An antibody Fv against a Bacteroides RelE/StbE family toxin

A glutamate projecting from a helix, with an aspartate and a tyrosine close by, marked the site studied on this RelE/StbE family addiction module toxin from Bacteroides. All structures and binding outcomes here were computed predictions, and none was measured in an assay.

Target: MKLKWLPIATIHADNCYEFLAQKDKKDALSIYRKMTEGAAFLAKNPYGGPLESSLEDQVEVYRSLVVHNYKLIYRVLEETQTVEIAAVWDVRRNPQTLSV

Starting Fv: VH: QVQLVESGGGVVRPGRSLRLSCAASGFKVSNRDMNWVRQAPGKGLEWVAYINFDDGDTYYRDSVKGRFTISRDDSKNTLYLQMNSLRTEDTAVYYCARMLFLPGSPTYPLQTIDVWGLGTTVTVSS VL: DIVMTQSPLSLSVTPGEPASISCRSSQSLLNSSGINLLDWYLQKPGHSPQLLIYLADYRFSGVPDRFSGSGSGTEYTLKISRVEAEDVGVYYCMQTLQTSLTFGQGTKLEIK

Backbone model:
């Protein structure tokens, strides 16, 4: 399928980079690349991530993939054959604060 | 809140030097590719210089090579443009610009300019 | 260097009407992953440039949905579905395929 990052998810990923880079830029860049590799994996395996239980109340069906300490929150858009990355979320945060 | 504030512009004669500063807040300049972009009066945008966040490599437009030097001071969170041997054609507003990482490629982060500074004016005239 | 050519260079539009700005590059802006490395900026009078569209068709955060980008390879278009007074300014396309960033000449948008 095609891969699309929503602009807000791009900002989330960039913020993750900036936070990690405060300690180690090379490690931060490595983790950032693992996020992009994880998203590319989802484009080839759209249902590879489990249903995201913290978003069960949404009309849309959301899934997630864990990469390091982060979740890639995504949807599968069958009409357009697109995997859409909707958010990047720190798994250490309260899951009730996640919004899409 | 990400912000970029340039300073150090002024009026100088040809052949003189100026040093521009760009004070950053809300992020570390050492974590980002950074650029200087200029705009001559009534003209379009023109890229001037670039510094790579990782290896510190620098790149310049041909018309400023050997005269301008981009650098940064991580302890002051500040980007610089040292401008030597100034010419009348260097007259412009100078912006510093931050690169945002974009997750479109699995091999290297793609980038775009997401934050521009307020600009500082350099006038080179006799 | 990659030459970026915009047309028209000036555009006068009645409020509420659509506008279209073209950008052509001297070589393809597709990278090896098939991504178009073309961005659009607006510089409002007296202000610094601001990002509108990145990677040809992604709307930056906070940009109204009346702005859209399209195109591939060497030809790109920015469209405004209904021009508003706040849209006045100069629009620039920019390529990021090379480290030596290059901009189009700019398209000045005015209200009739």
């Amino acid at each position: 399928m095609k891969l699309k990052w929503l602009p807000i998810a791009t900002i989330h990923a960039d913020n993750c980079y900036e936070f990690l880079a405060q300690k180690d830029k090379k490690d931060a860049l490595s983790i950032y690349r693992k996020m992009t590799e994880g998203a590319a994996f989802l484009a080839k395996n759209p249902y590879g991530g489990p249903l995201e239980s913290s978003l069960e109340d949404q009309v849309e069906v959301y899934r997630s993939l864990v990469v390091h300490n982060y979740k890639l929150i995504y949807r599968v858009l069958e009409e357009t054959q697109t995997v859409e990355i909707a958010a990047v979320w720190d798994v250490r945060r309260n899951p009730q604060t996640l919004s899409v | 809140q990400v912000q970029l504030v340039e300073s150090g512009g002024g009026v100088v004669r040809p052949g003189r030097s100026l040093r521009l500063s760009c004070a950053a807040s809300g992020f570390k300049v050492s974590n980002r590719d950074m650029n200087w972009v200029r705009q001559a009066p009534g003209k379009g945008l023109e890229w001037v210089a670039y510094i790579n966040f990782d290896d510190g490599d620098t790149y310049y437009r041909d018309s400023v090579k050997g005269r301008f030097t981009i650098s940064r001071d991580d302890s002051k969170n500040t980007l610089y443009l040292q401008m030597n041997s100034l010419r009348t054609e260097d007259t412009a507003v100078y912006y510093c610009a931050r690169m945002l990482f974009l997750p479109g490629s699995p091999t290297y982060p793609l980038q775009t300019i997401d934050v521009w500074g307020l600009g500082t004016t350099v006038t080179v005239s006799s | 260097d990659i030459v970026m050519t915009q047309s028209p260079l000036s555009l006068s539009v009645t409020p509420g009407e659509p506008a279209s700005i073209s950008c052509r590059s001297s070589q393809s802006l597709l990278n090896s992953s098939g991504i178009n490395l073309l961005d659009w900026y607006l510089q409002k009078p007296g202000h610094s440039p601001q990002l509108l569209i990145y990677l040809a068709d992604y709307r930056f955060s906070g940009v109204p949905d009346r702005f859209s980008g399209s195109g591939s390879g060497t030809e790109y278009t920015l469209k405004i579905s209904r021009v508003e007074a706040e849209d006045v300014g100069v629009y620039y396309c920019m390529q990021t395929l090379q480290t030596s960033l290059t901009f189009g000449q700019g398209t000045k948008l005015e209200i009739k």

Numbering runs sequentially along each chain rather than by an antibody scheme. Binder residues are labelled VH or VL, and unlabelled residues belong to the target.

In the starting model, CDR-H1 gathered around that glutamate, Glu18, and its neighbours Asp14 and Tyr17. CDR-H3 spread across Trp5, Thr10, Ile11 and Tyr32, while CDR-L2 reached Lys4 and Ile11. In each round a script mutated the best design so far, called the incumbent.

1. VH R32Q+R98K appeared severely detrimental to predicted binding. VH Arg32 in CDR-H1 had formed salt bridges with Asp14 and Glu18 and leaned on Tyr17, whereas VH Arg98 in CDR-H3 had only grazed Asp14. The variant could not be placed reliably. Neutral glutamine cannot form salt bridges, making VH R32Q the likelier cause, although the mutations were not separated.

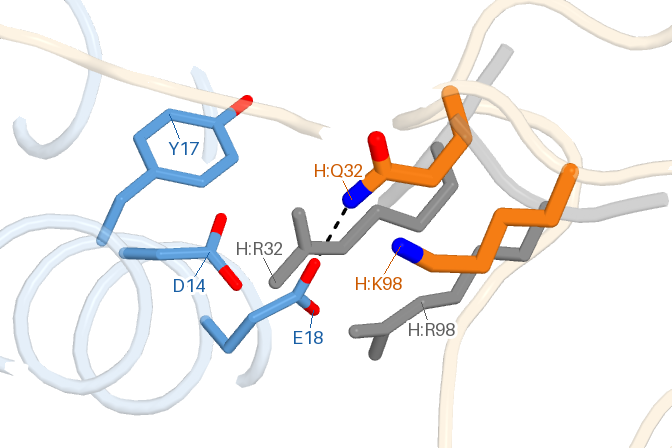
VH R32Q+R98K beside Asp14, Tyr17 and Glu18, with old side chains gray, new ones orange and target residues blue. Throughout, dashed lines are the polar contacts of just the one model drawn; the text goes by what most predictions agree on, which may be fewer bonds.

2. In the VH F27K+N31D variant, modelled recognition was poorer than in the incumbent. Within CDR-H1, VH Lys27 preserved the phenylalanine's contact with Glu18 and added a salt bridge. However, VH Asp31 lost the asparagine's hydrogen bond and packing with Glu18, and the backbone hydrogen bond between VH Lys28 and Glu18 disappeared. Placing one carboxylate beside another plausibly outweighed the new ion pair.

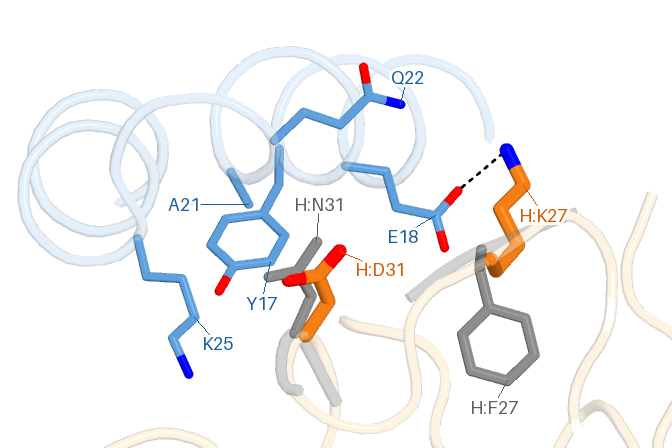
VH F27K+N31D with Tyr17, Glu18, Ala21, Gln22 and Lys25.

3. The VH L100Y variant was expected to bind less avidly than the incumbent. VH Leu100 in CDR-H3 had rested against Ile11 and Asp14. Tyrosine hydrogen-bonded to Thr10 and the Ile11 backbone, but VH Phe101 and VH Thr107 lost backbone hydrogen bonds to Asp14 and Arg33, and VL Phe60 left Ile11. Despite some new contacts nearby, the larger ring seemingly unsettled its neighbours.

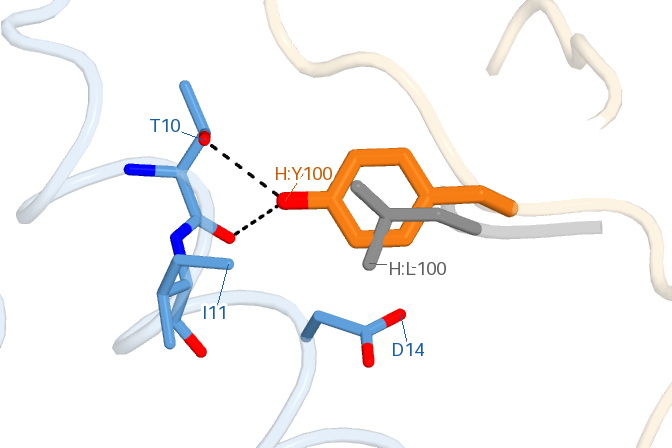
VH L100Y with Thr10, Ile11 and Asp14.

4. The Fv carrying VH S105R was predicted to bind far less tightly than the incumbent. VH Ser105 in CDR-H3 had merely brushed Thr36, yet with arginine no dependable binding mode emerged. Added bulk may have crowded the loop, perhaps aggravated by repulsion from nearby Arg33.

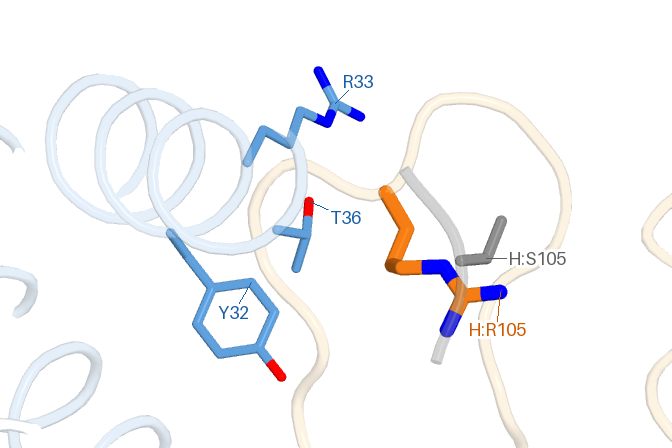
VH S105R, superimposed on the earlier pose, with Tyr32, Arg33 and Thr36.

5. With VH F27N+F53Y, computed binding held roughly steady, and the incumbent stayed. VH Asn27 lay against Glu18 as phenylalanine had, and VH Tyr53 in CDR-H2 retained the backbone hydrogen bond with Lys25. The bond between VH Thr107 and Arg33 vanished without evident cost. An aromatic ring thus seemed dispensable at VH position 27.

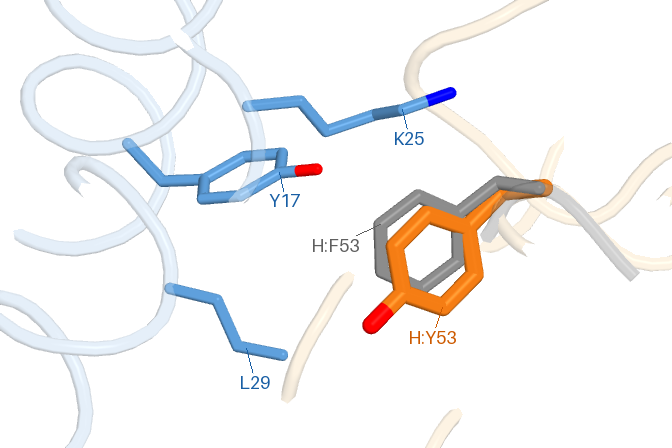
VH F53Y with Tyr17, Lys25 and Leu29.

6. VH F27S+VL Y54R appeared highly detrimental to predicted binding. VH Phe27 had contacted Glu18, and the framework residue VL Tyr54 had lightly touched Pro7 and Thr10. The variant gave no trustworthy complex. The earlier tolerance of VH Asn27 cast suspicion on the new arginine, a charge beside an uncharged patch, but neither mutation was tested alone.

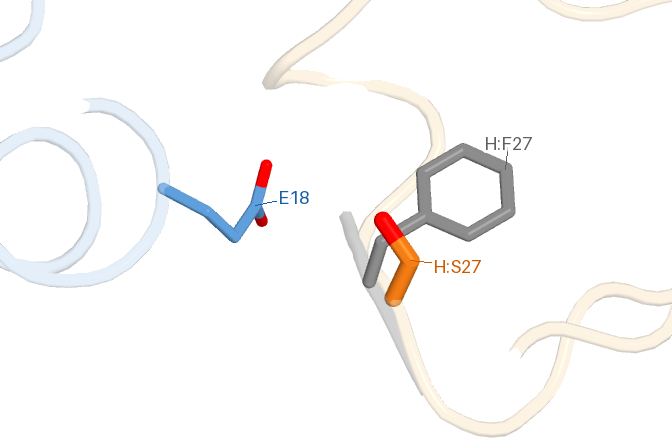
VH F27S, superimposed on the earlier pose, with Glu18.

7. In the VH G104A+Y108E variant, modelled recognition improved over the incumbent, and both mutations were carried forward. Neither CDR-H3 position contacted the target consistently, before or after. Instead, VH Pro106 settled against Thr36 and Glu37, while VH Thr107 lost its bond to Arg33 and VH Pro109 left Tyr32. Alanine may have restrained the loop, or glutamate may have complemented Arg33 at a distance, but the contacts could not decide between these explanations.

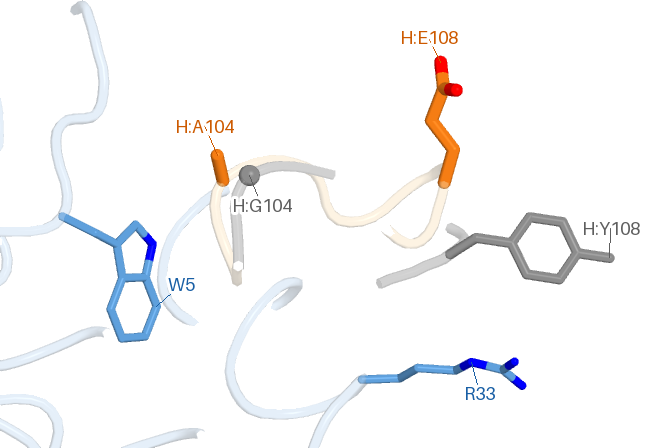
VH G104A+Y108E with Trp5 and Arg33.

8. The VH N31Y+S105T variant was expected to bind less avidly than the new incumbent. VH Tyr31 extended to Gln22 and Lys25 but forfeited the asparagine's hydrogen bond to Glu18, which also lost contact with VH Phe27. VH Thr105 gained a backbone hydrogen bond with Thr36. As in round 2, disturbance around Glu18 offered an explanation, though the bulkier threonine could have contributed.

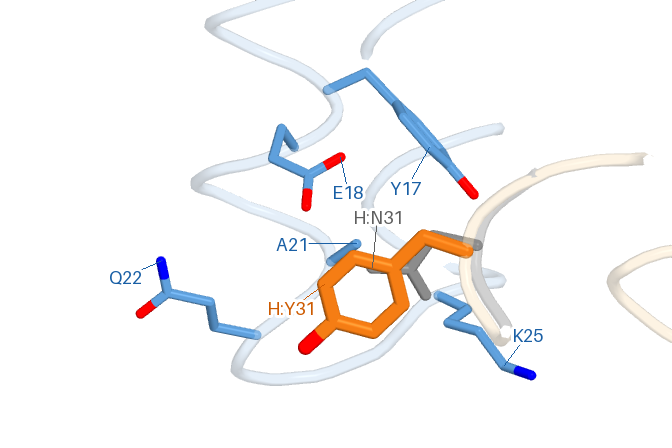
VH N31Y with Tyr17, Glu18, Ala21, Gln22 and Lys25.

9. The Fv carrying VL F60L was predicted to bind less tightly than the incumbent. VL Phe60 in CDR-L2 had covered Ile11, whereas leucine scarcely reached it or Pro7. New contacts from VL Tyr54 and VL Ser61 did not compensate, and VH lost some packing at Tyr17 and Leu29. The broad ring probably suited this nonpolar patch better.

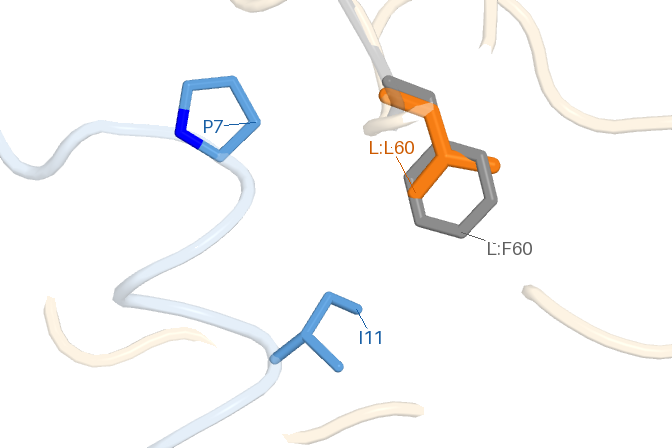
VL F60L with Pro7 and Ile11.

10. With VH P109Q+VL Y58N, computed binding improved, and the variant became the incumbent. VH Gln109 just reached Leu29, where proline had no lasting target contact. In CDR-L2, VL Asn58 only skimmed Lys4 and Trp5, whereas tyrosine had pressed against Lys4. These sparse contacts did not explain the gain.

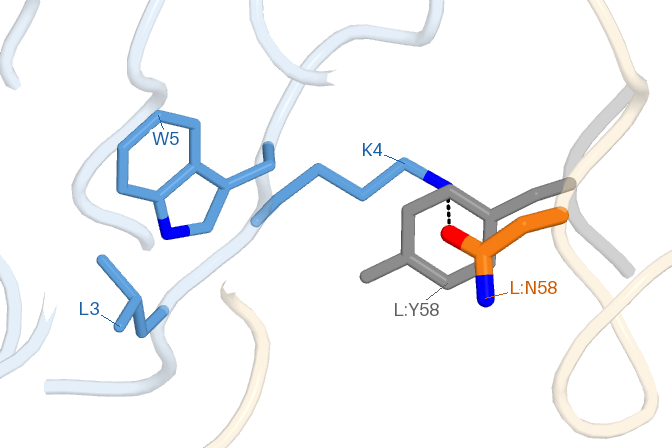
VL Y58N with Leu3, Lys4 and Trp5.

11. VH P103F+VL S33E appeared largely inconsequential for predicted binding and was not retained. In CDR-H3, VH Phe103 kept proline's backbone hydrogen bond and packing with Trp5, exchanging Thr10 for Ala13, Asp14, Tyr32, Met35 and Thr36. VL position 33 in CDR-L1 remained unengaged, and VH Asn31 lost packing against Glu18. A wider footprint brought no net advantage.

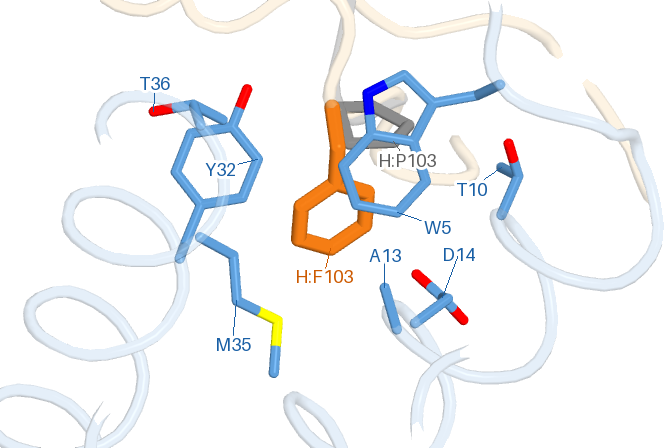
VH P103F with Trp5, Thr10, Ala13, Asp14, Tyr32, Met35 and Thr36.

12. In the VH P106K variant, modelled recognition was poorer than in the incumbent. VH Pro106 had fitted against Thr36, Glu37 and Ala40. Lysine kept the first two contacts, lost Ala40 and brought its charge near Lys44. Repulsion, together with the loss of proline's rigidity, plausibly accounted for the decline.

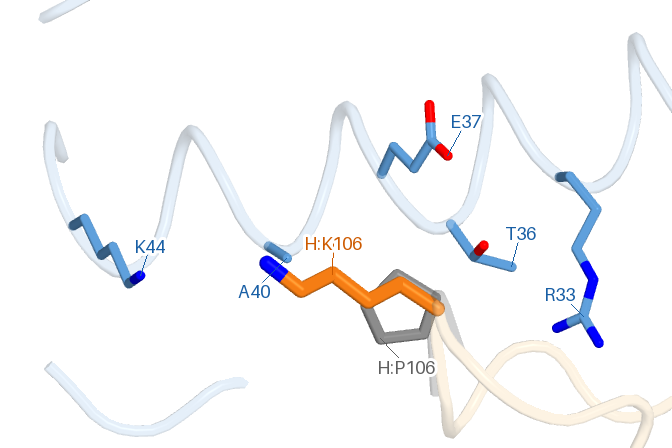
VH P106K with Arg33, Thr36, Glu37, Ala40 and Lys44.

13. The VH R32Y+S105N variant was expected to bind far less avidly than the incumbent. Its position on the target was too uncertain to assign contacts. Tyrosine could not reproduce the salt bridges from VH Arg32 to Asp14 and Glu18, echoing round 1. VH Ser105 had already proved sensitive despite its glancing contact with Thr36, so either mutation might have contributed.

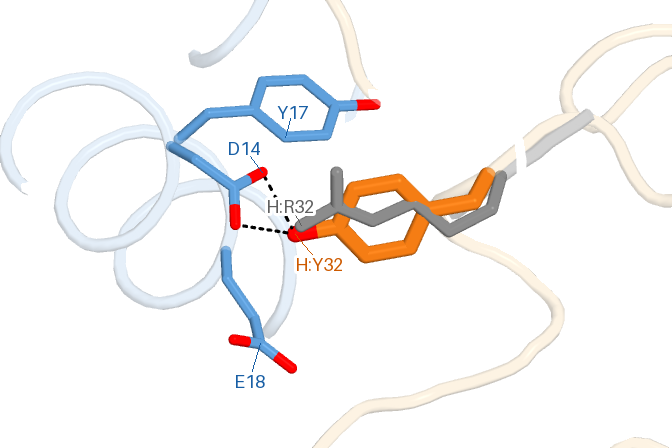
VH R32Y with Asp14, Tyr17 and Glu18.

14. The Fv carrying VH P103M+Q109V was predicted to bind far less tightly than the incumbent. VH Met103 held Trp5 and traded Thr10 for Ala13, Tyr32, Met35 and Thr36, while VH Val109 met Tyr32 rather than Leu29. VH Asn31 lost packing against Tyr17, as did VH Pro106 against Glu37. Two side chains converging on Tyr32 may have distorted the loop, although the contacts hardly explained so large a decline.

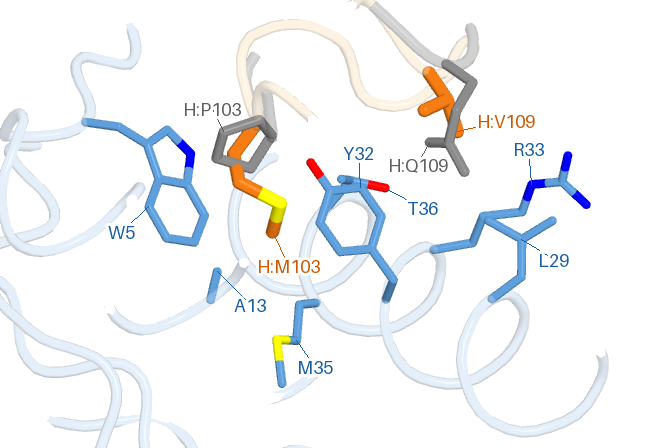
VH P103M+Q109V with Trp5, Ala13, Leu29, Tyr32, Arg33, Met35 and Thr36.

15. With VH F53L, computed binding improved over the incumbent, and the mutation was kept. VH Phe53 had by then come to rest against Lys25 and Leu29. Leucine preserved both contacts and added a backbone hydrogen bond with Lys25, although VH Asn31 lost packing against Glu18. The smaller side chain perhaps seated CDR-H2 better in this background, though phenylalanine and tyrosine had both allowed that bond earlier.

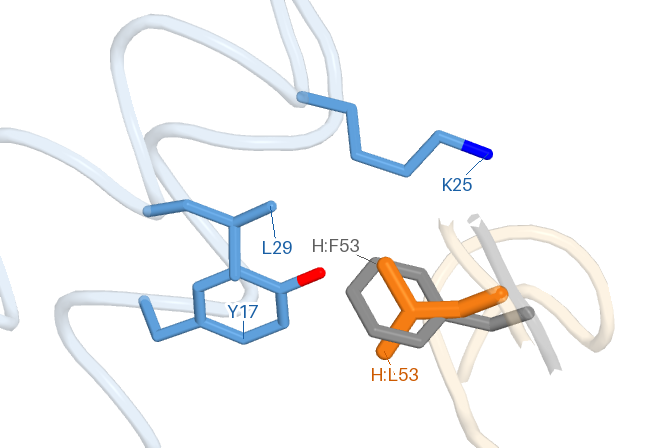
VH F53L with Tyr17, Lys25 and Leu29.

The best design overall came from round 15 and combined VH F53L+G104A+Y108E+P109Q with VL Y58N. Its interface was modelled with confidence, and its predicted binding was far better than that of the starting Fv.

Final Fv: VH: QVQLVESGGGVVRPGRSLRLSCAASGFKVSNRDMNWVRQAPGKGLEWVAYINLDDGDTYYRDSVKGRFTISRDDSKNTLYLQMNSLRTEDTAVYYCARMLFLPASPTEQLQTIDVWGLGTTVTVSS VL: DIVMTQSPLSLSVTPGEPASISCRSSQSLLNSSGINLLDWYLQKPGHSPQLLIYLADNRFSGVPDRFSGSGSGTEYTLKISRVEAEDVGVYYCMQTLQTSLTFGQGTKLEIK

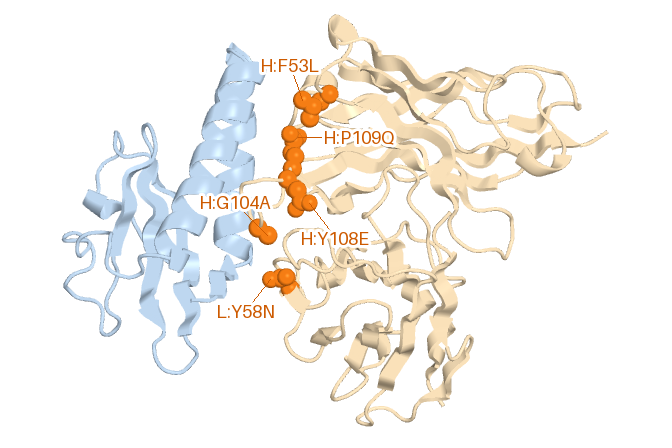
The final complex, with the target pale blue, the binder pale orange and side chains that differ from the start as orange spheres.

The predictions favored a binder that met the acidic Asp14 and Glu18 with arginine at VH 32 and a small, neutral hydrogen bond donor, asparagine, at VH 31, although both preferences rested on paired mutations. Around this centre they favored well-fitted nonpolar side chains: VH Leu100 and VL Phe60 on Ile11, VH Leu53 on Lys25 and Leu29, and VH Pro106 on Thr36, Glu37 and Ala40. VH Phe101, never varied, spanned Tyr17, Leu29 and Tyr32, and proline sufficed at VH 103 against Trp5. At the periphery, VH Ala104 with VH Glu108, and VH Gln109 with VL Asn58, were favored as pairs.

The predictions argued against positive charge at VH 105 or 106, an acid or large ring at VH 31, tyrosine at VH 100, leucine at VL 60, and the combinations VH P103M+Q109V and VH F27S+VL Y54R. Additional contacts alone were a poor guide to predicted binding, particularly when they displaced existing ones.